Interviewer: The starting design is a nanobody against N(4)-acetylcytidine amidohydrolase from Vibrio atlanticus.

Target: MTAPTTMTFFERFETDILSGKKTITIRDESERNYQPGSVVEVSTLEQGRVFCNLKIISVEPILFYDLGEFHAQQENMTLDVLKDVIQDIYPGISQLYVVSYELV

Starting binder: EVQLLESGGGLVQPGGSLRLSCAASGFKFYVALMSWVRQAPGKGPEWVSGIQSFLQFTYYADSVQGRFTISRDNSKNTLYLQMNSLRAEDTAVYYCARARLRGFGSPRGLLILVSRGQGTLVTVSS

Modelled complex:
């Protein structure tokens, strides 16, 4: 099983990632295999434009209803909107994974 | 129950314009990825354009880039497609669709069709 070497984000998050304001991403089980300590190449989802590299710090499970104001702040949304967006992307999801990273 | 009701189709000459509308109900429109899908006679469905407000995500098929503009009004639960510089090749049934991305790591073009309307016919006479 090979750890991923790339990661994509919606373009709206690029500025917050580059400034260090966004240090986590919330993913489902299919993206739980990021390896702490590894470096991934980051691109926009919309056009595949590479814009940075991130070092993976940790991958930790979280329950959907344990999402809080920290996670909402990280996504630049209110908590209610964040939860609605997550359920639209991942219908019925109960367990998510917080991938923490730092800019390199 | 999800309902998607398209309107605005019709017969138009090449070079002309049409504006399609889609009234939506039965789901949380404001967070949904909304799309237009078209199906030309004898061809498979094609994703034309899509839009998601909170993710600031918008896409267009290469064949319509620069000619078509997708928009939405979340206060009215309405999706629009402004079609300019129409060509005979744009002749198709146009469907309003609710779509979903297959996760954050999916290649572009791996959209999941959640639901669609009955469609509105656009005919561009050659």
């Amino acid at each position: 099983m090979t750890a991923p070497t790339t990661m994509t984000f919606f373009e709206r998050f690029e500025t917050d990632i580059l400034s260090g304001k966004k240090t986590i991403t919330i993913r489902d089980e299919s993206e739980r295999n990021y390896q702490p300590g590894s470096v991934v190449e980051v691109s926009t989802l919309e056009q595949g434009r590479v814009f940075c590299n991130l070092k993976i710090i940790s991958v930790e499970p979280i329950l959907f209803y344990d999402l809080g104001e920290f996670h909402a702040q990280q996504e630049n949304m209110t908590l209610d909107v964040l939860k609605d967006v997550i359920q639209d992307i991942y219908p019925g999801i109960s367990q998510l994974y917080v991938v923490s990273y730092e800019l390199v | 129950e999800v309902q998607l009701l398209e309107s605005g189709g019709g017969l138009v000459q090449p070079g002309g314009s049409l504006r399609l509308s889609c009234a939506a109900s039965g789901f949380k429109f404001y967070v949904a990825l909304m799309s237009w899908v078209r199906q030309a006679p004898g061809k498979g469905p094609e994703w034309v354009s899509g839009i998601q407000s909170f993710l600031q995500f918008t896409y267009y098929a290469d064949s319509v880039q620069g000619r078509f503009t997708i928009s939405r009004d979340n206060s009215k639960n309405t999706l629009y497609l402004q079609m300019n510089s129409l060509r005979a090749e744009d002749t198709a049934v146009y469907y309003c669709a609710r779509a979903r991305l297959r996760g954050f790591g999916s290649p572009r073009g791996l959209l999941i069709l959640v639901s669609r309307g009955q469609g509105t016919l656009v005919t561009v006479s050659s």

How does it sit?

Designer: All structures and binding outcomes here are computed, and none is measured. Numbering runs sequentially along each chain, without an antibody scheme. The binder's CDR1 loop lies against target D84 and V85, CDR2 meets F10, R12, E46 and V81, and CDR3 reaches from T8 and F10 to the stretch from D88 to P91. This design is our reference until a step improves on it.

Interviewer: Binder Y30 hydrogen-bonds to target D84, and Q56 rests against target R12. So if I introduce Y30R+Q56E, does binding go down?

Designer: No, predicted binding holds steady, and the reference stays. E56 forms a salt bridge with R12, while R30 leaves D84 and only grazes target V81. The swaps may offset each other, or both may matter little.

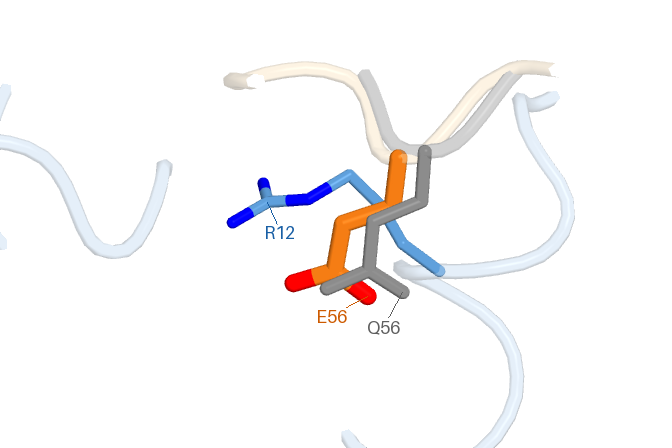
Q56E beside target R12, with the old side chain gray, the new one orange and the target blue. Here and below, any dashes link polar atoms that lie close in one sampled model; the discussion ignores those that don't recur across predictions.

Interviewer: Binder Q52 grazes target V85; F104 contacts target F10, R27, I89 and Y90, with a backbone hydrogen bond to T8. Judge Q52Y+F104V: does binding drop?

Designer: Yes, slightly, in the prediction. Y52 hydrogen-bonds to target D88, but V104 loses T8 and Y90. The smaller side chain may fill that space less well.

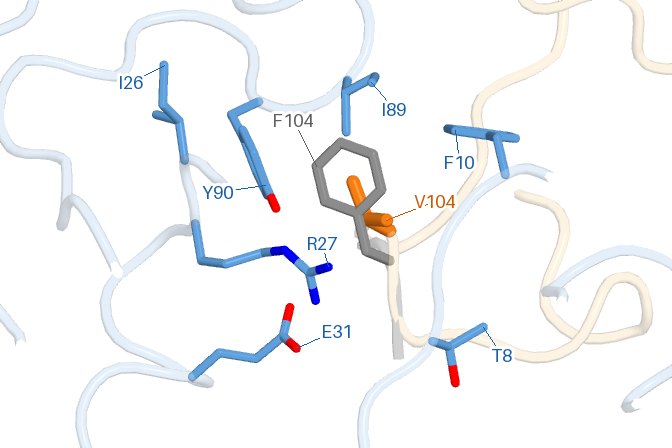
F104V among target residues including F10, R27, I89 and Y90.

Interviewer: Binder R108 lies against target E46 and Q47. Say whether R108H raises binding.

Designer: It doesn't; modelled binding is flat. H108 makes no lasting contact, while binder L101 and L110 pick up target I89 and L45. The arginine's contacts seem dispensable.

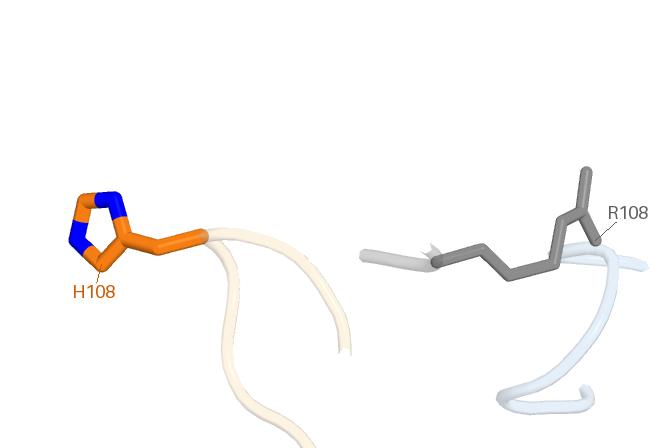
R108H, with the old binder overlaid on the new pose and no target residue near enough to draw.

Interviewer: Binder F54 touches target V81, and its backbone bonds to R12. With that same histidine swap, is F54D+R108H better, worse or the same as the reference?

Designer: Far worse, by prediction, with no reliable placement of the binder. Since R108H alone is tolerated, suspicion falls on D54, which would put a charge beside hydrophobic V81.

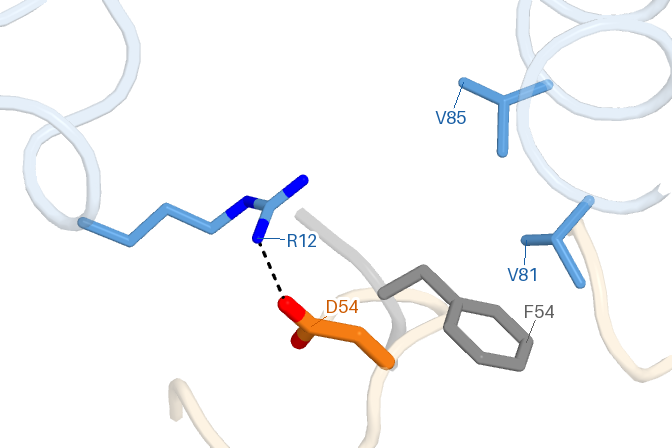
F54D with target R12, V81 and V85.

Interviewer: Y30S+R108G replaces the binder side chains touching target D84, E46 and Q47. Does it undermine what the reference does well?

Designer: Yes, predicted binding falls sharply, and no dependable pose emerges. Both positions accept other swaps, so perhaps shrinking them together removes too much, or glycine loosens CDR3.

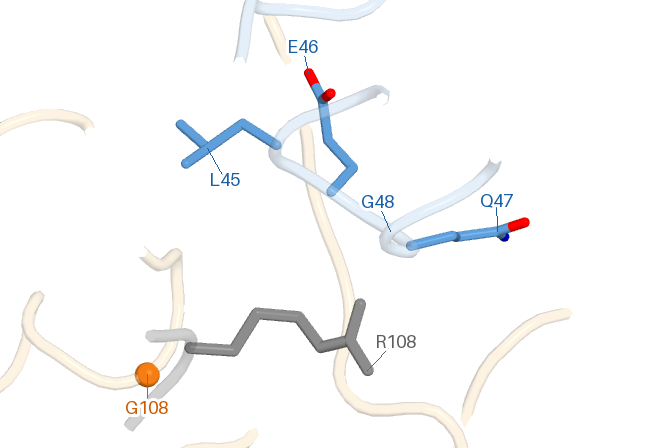
R108G with target L45, E46, Q47 and G48.

Interviewer: Binder K28 forms a salt bridge with target D84, and R100 lies along target D88, I89 and P91. If I introduce K28H+R100L, does binding go down?

Designer: Yes, it drops steeply in the model, leaving the pose uncertain. Removing positive charges facing an acidic helix is a plausible cause, though neither swap is isolated.

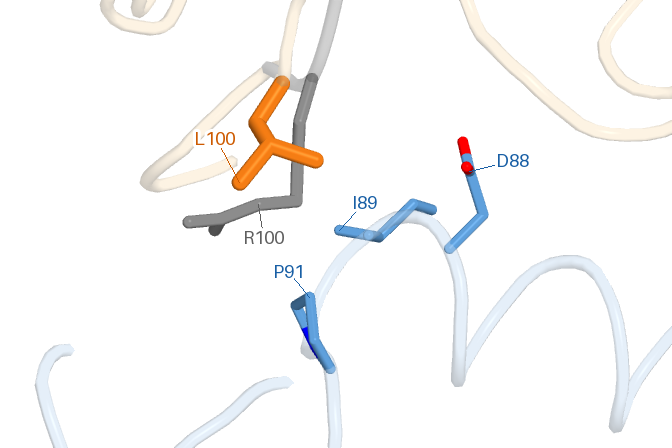
R100L with target D88, I89 and P91.

Interviewer: Back to binder F54, next to target V81 and R12. Judge F54V: does binding drop?

Designer: No, predicted binding climbs, and this becomes the reference. V54 keeps the backbone bond to R12 and nestles against target M77, V81 and V85, while binder Y30 also reaches V81. A compact, branched side chain seems to fit this hydrophobic patch better than a ring.

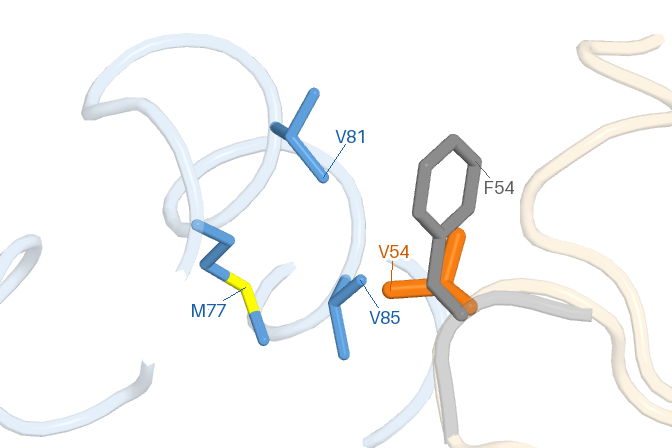
F54V with target M77, V81 and V85.

Interviewer: Binder V54 now occupies that patch, and Q56 only brushes target R12 and E46. Say whether V54F+Q56R raises binding.

Designer: It doesn't; it greatly lowers computed binding. F54 misses V85, and R56 sits close to the equally positive R12. Repulsion probably adds to the cost of giving up valine.

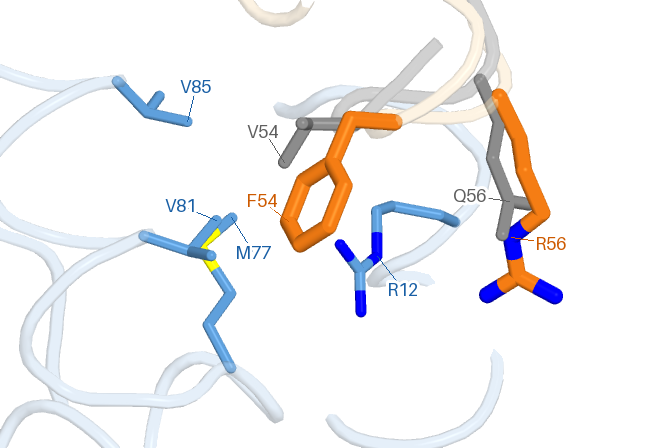
V54F+Q56R with target R12, M77, V81 and V85.

Interviewer: Binder R100 contacts target D88, I89 and P91 and hydrogen-bonds to the I89 backbone. Is R100L alone better, worse or the same?

Designer: Worse, as predicted. L100 hardly reaches D88, and although binder R102 takes up the I89 bond, F104 and G105 lose backbone bonds to target Y90 and T8. Arginine's reach and charge may help seat the whole loop.

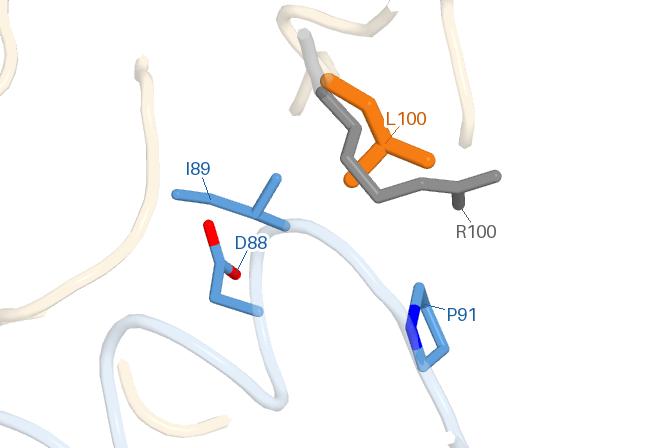
R100L beside target D88, I89 and P91.

Interviewer: Binder V54 touches target M77, V81 and V85. Does V54Y undermine the reference?

Designer: Yes, it weakens predicted binding. Y54 keeps the backbone bond to target R12 but touches only V81 in that patch, again suggesting that a ring fits less well.

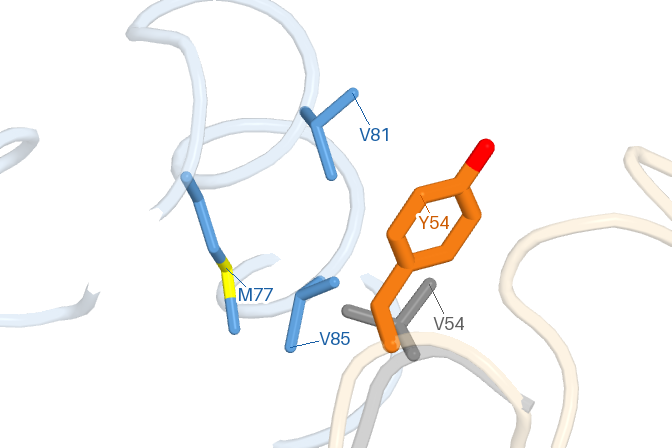
V54Y with target M77, V81 and V85.

Interviewer: Binder L33 grazes target D88, and the G105 backbone bonds to target T8. If I introduce L33Y+G105Q, does binding go down?

Designer: Yes, modelled binding drops heavily. Both swaps add bulk, but the pose is too uncertain for contacts to explain the loss.

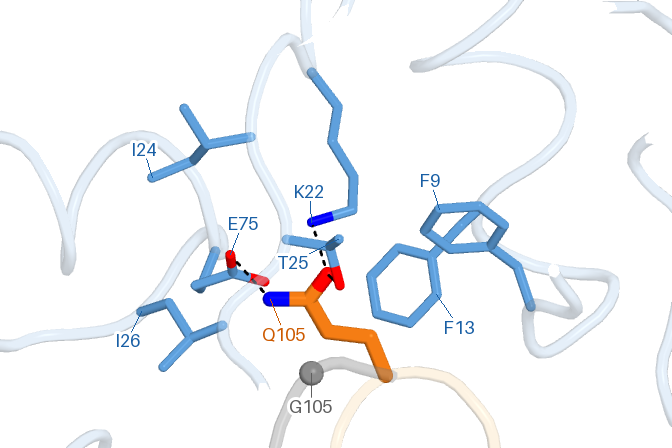
G105Q near target F13, K22, T25 and E75, with the old binder overlaid on the new pose.

Interviewer: Binder G105 has that T8 bond, while I112 has no stable target contact. Judge G105D+I112E: does binding drop?

Designer: Yes, severely in the prediction, again without a trustworthy pose. Either new acid could be responsible, perhaps by disturbing the shape of CDR3.

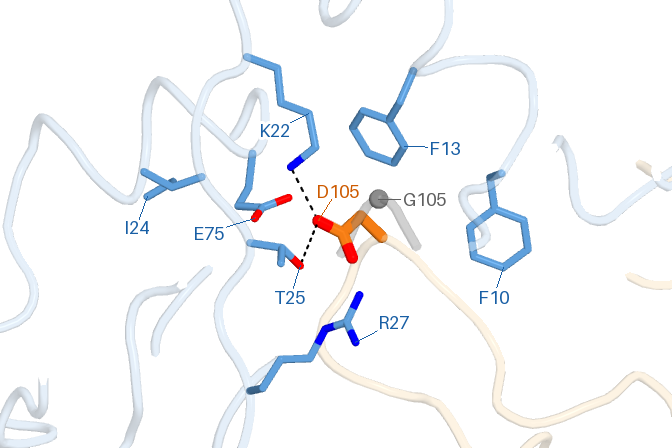
G105D near target F13, K22, T25 and E75, with the old binder overlaid on the new pose.

Interviewer: Binder V31 sits against target D84, V85 and D88. Say whether V31N raises binding.

Designer: It doesn't; expected binding is far lower, and the model cannot place the binder with confidence. This lone swap suggests that the spot against the helix needs a nonpolar side chain, since asparagine is costly to bury without hydrogen-bond partners.

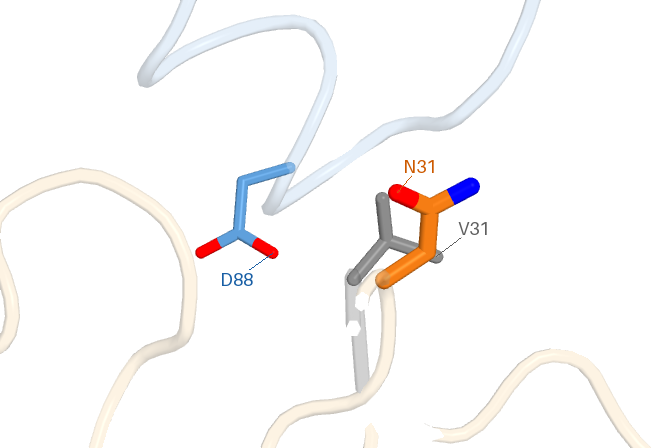
V31N near target D88, with the old binder overlaid on the new pose.

Interviewer: Binder T58 makes no lasting contact, and G105 bonds to target T8. Is T58I+G105E better, worse or the same?

Designer: Better, by prediction, and both swaps join the reference. E105 forms a salt bridge with target K22, hydrogen-bonds to T25 and the I26 backbone, and pairs backbone to backbone with F10. It also touches F13 and, despite the like charge, E75. I58 stays out of contact, so glutamate is the likelier contributor, though it isn't isolated. It reaches further than aspartate and has the charge glutamine lacks, but those earlier variants also carry different companion swaps.

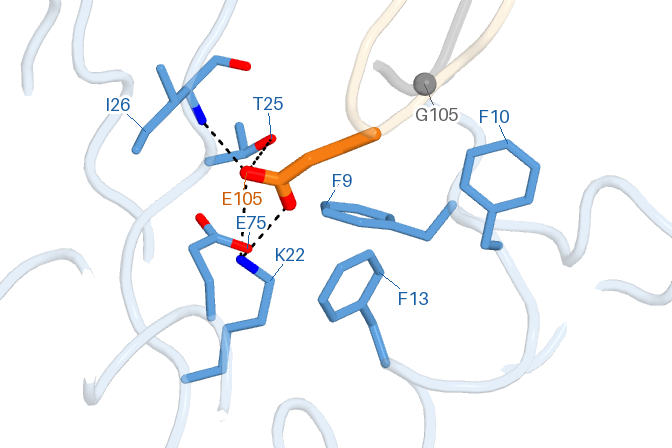
G105E among target residues including F10, F13, K22, T25, I26 and E75.

Interviewer: Binder A32 grazes target D88, and P107 rests on target F10 and L45. Does A32S+P107S undermine the reference?

Designer: No, it builds on it in the prediction, and both swaps are carried forward. The serines only skim those same residues. Binder R100 trades its close fit against D88 for a bond to that residue's backbone, and S106 loses a bond to the target T8 backbone. These contacts don't clearly explain the gain.

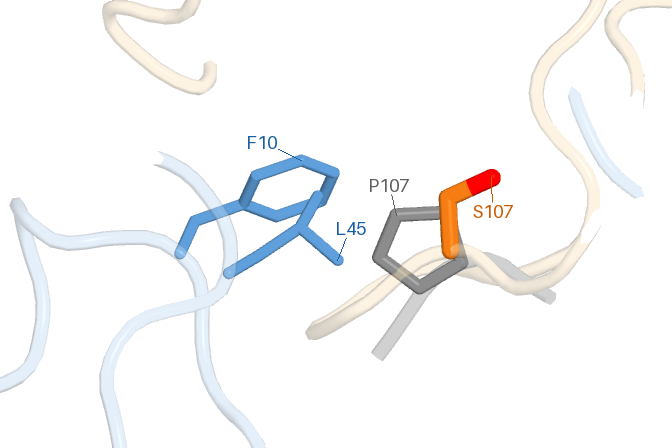
P107S with target F10 and L45.

Interviewer: Binder Y30 touches target V81 and bonds to D84, and E105 holds its network around target K22. If I introduce Y30R+E105G, does binding go down?

Designer: Yes, computed binding plunges. R30 only brushes V81, and G105 has just the backbone bond to target T8. Y30R is tolerated in the first step, so the lost glutamate is the likelier cause.

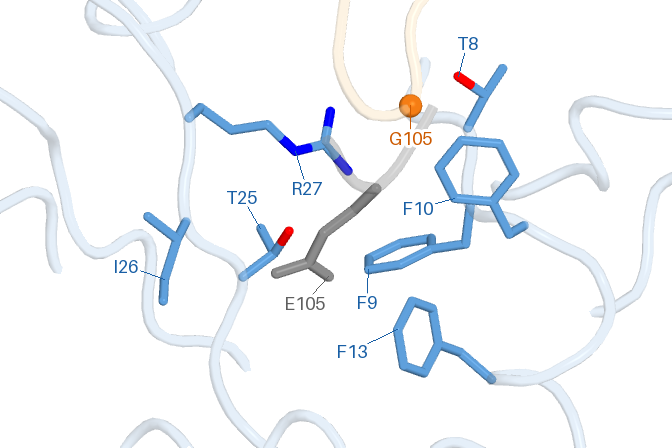
E105G among target residues including T8, F10, F13, T25 and I26.

Interviewer: Binder Q56 rests against target R12. Say whether Q56E alone raises binding.

Designer: It doesn't; predicted binding is flat, so glutamine stays. E56 adds a salt bridge with R12, but the cost of stripping water from the charges may cancel the benefit.

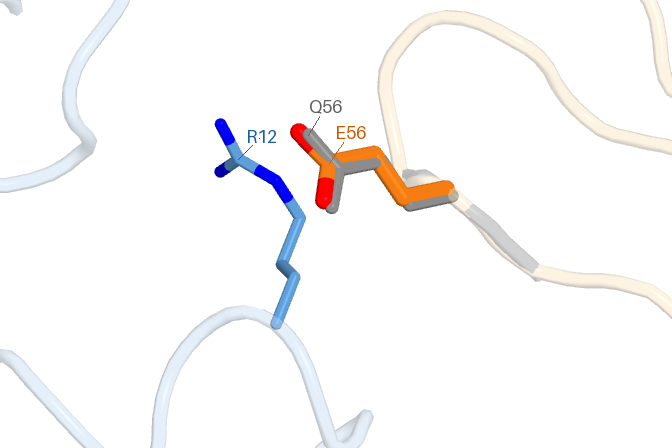
Q56E with target R12.

Interviewer: Binder K28 pairs with target D84, and S106 touches and hydrogen-bonds to target T8. Is K28D+S106Y better, worse or the same?

Designer: Worse, in the model. Y106 contacts target T8, F9 and R27 and bonds to E31, but D28 puts a negative charge beside D84, and binder Y30 loses its hold there. Repulsion may outweigh the new contacts, though the swaps aren't separated.

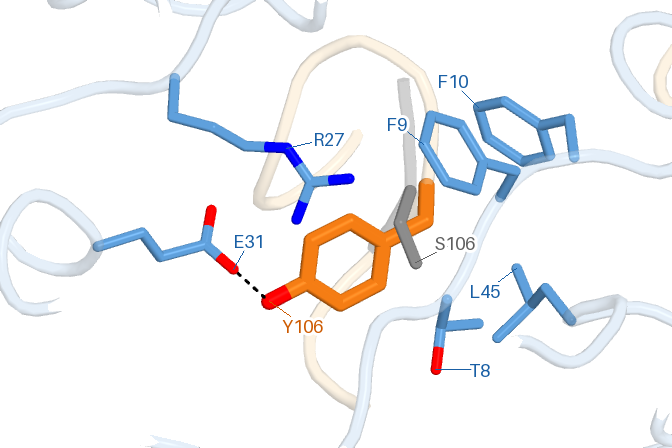
S106Y among target residues including T8, F9, R27 and E31.

Interviewer: Which design comes out best overall?

Designer: The one carrying A32S+F54V+T58I+G105E+P107S. It is predicted to bind far better than the start, with a confidently modelled interface.

Final binder: EVQLLESGGGLVQPGGSLRLSCAASGFKFYVSLMSWVRQAPGKGPEWVSGIQSVLQFIYYADSVQGRFTISRDNSKNTLYLQMNSLRAEDTAVYYCARARLRGFESSRGLLILVSRGQGTLVTVSS

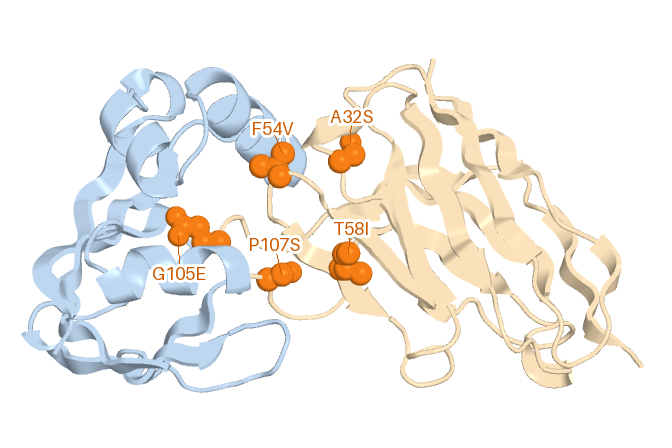
The final complex, with the target pale blue, the binder pale orange and side chains that differ from the start as orange spheres.

Interviewer: What does this target want from a binder?

Designer: The predictions favor positive side chains at binder 28, 98 and 100, facing target D84 and D88. They favor compact hydrophobic ones at 31 and 54, against the helix bearing target V81 and V85. Binder F104 supplies a large hydrophobic anchor, finally sitting among target I26, M77, L82, V85, I86 and I89, while binder L55, F57 and L101 cover target F10. Glutamate appears to suit 105, reaching target K22, T25 and the I26 backbone.

The clearest things to avoid, from single swaps, are asparagine at 31, tyrosine at 54 and leucine at 100. Paired swaps also argue against an acid at 28 or 54, arginine at 56, and returning 105 to glycine. An extra salt bridge at 56 brings no predicted gain.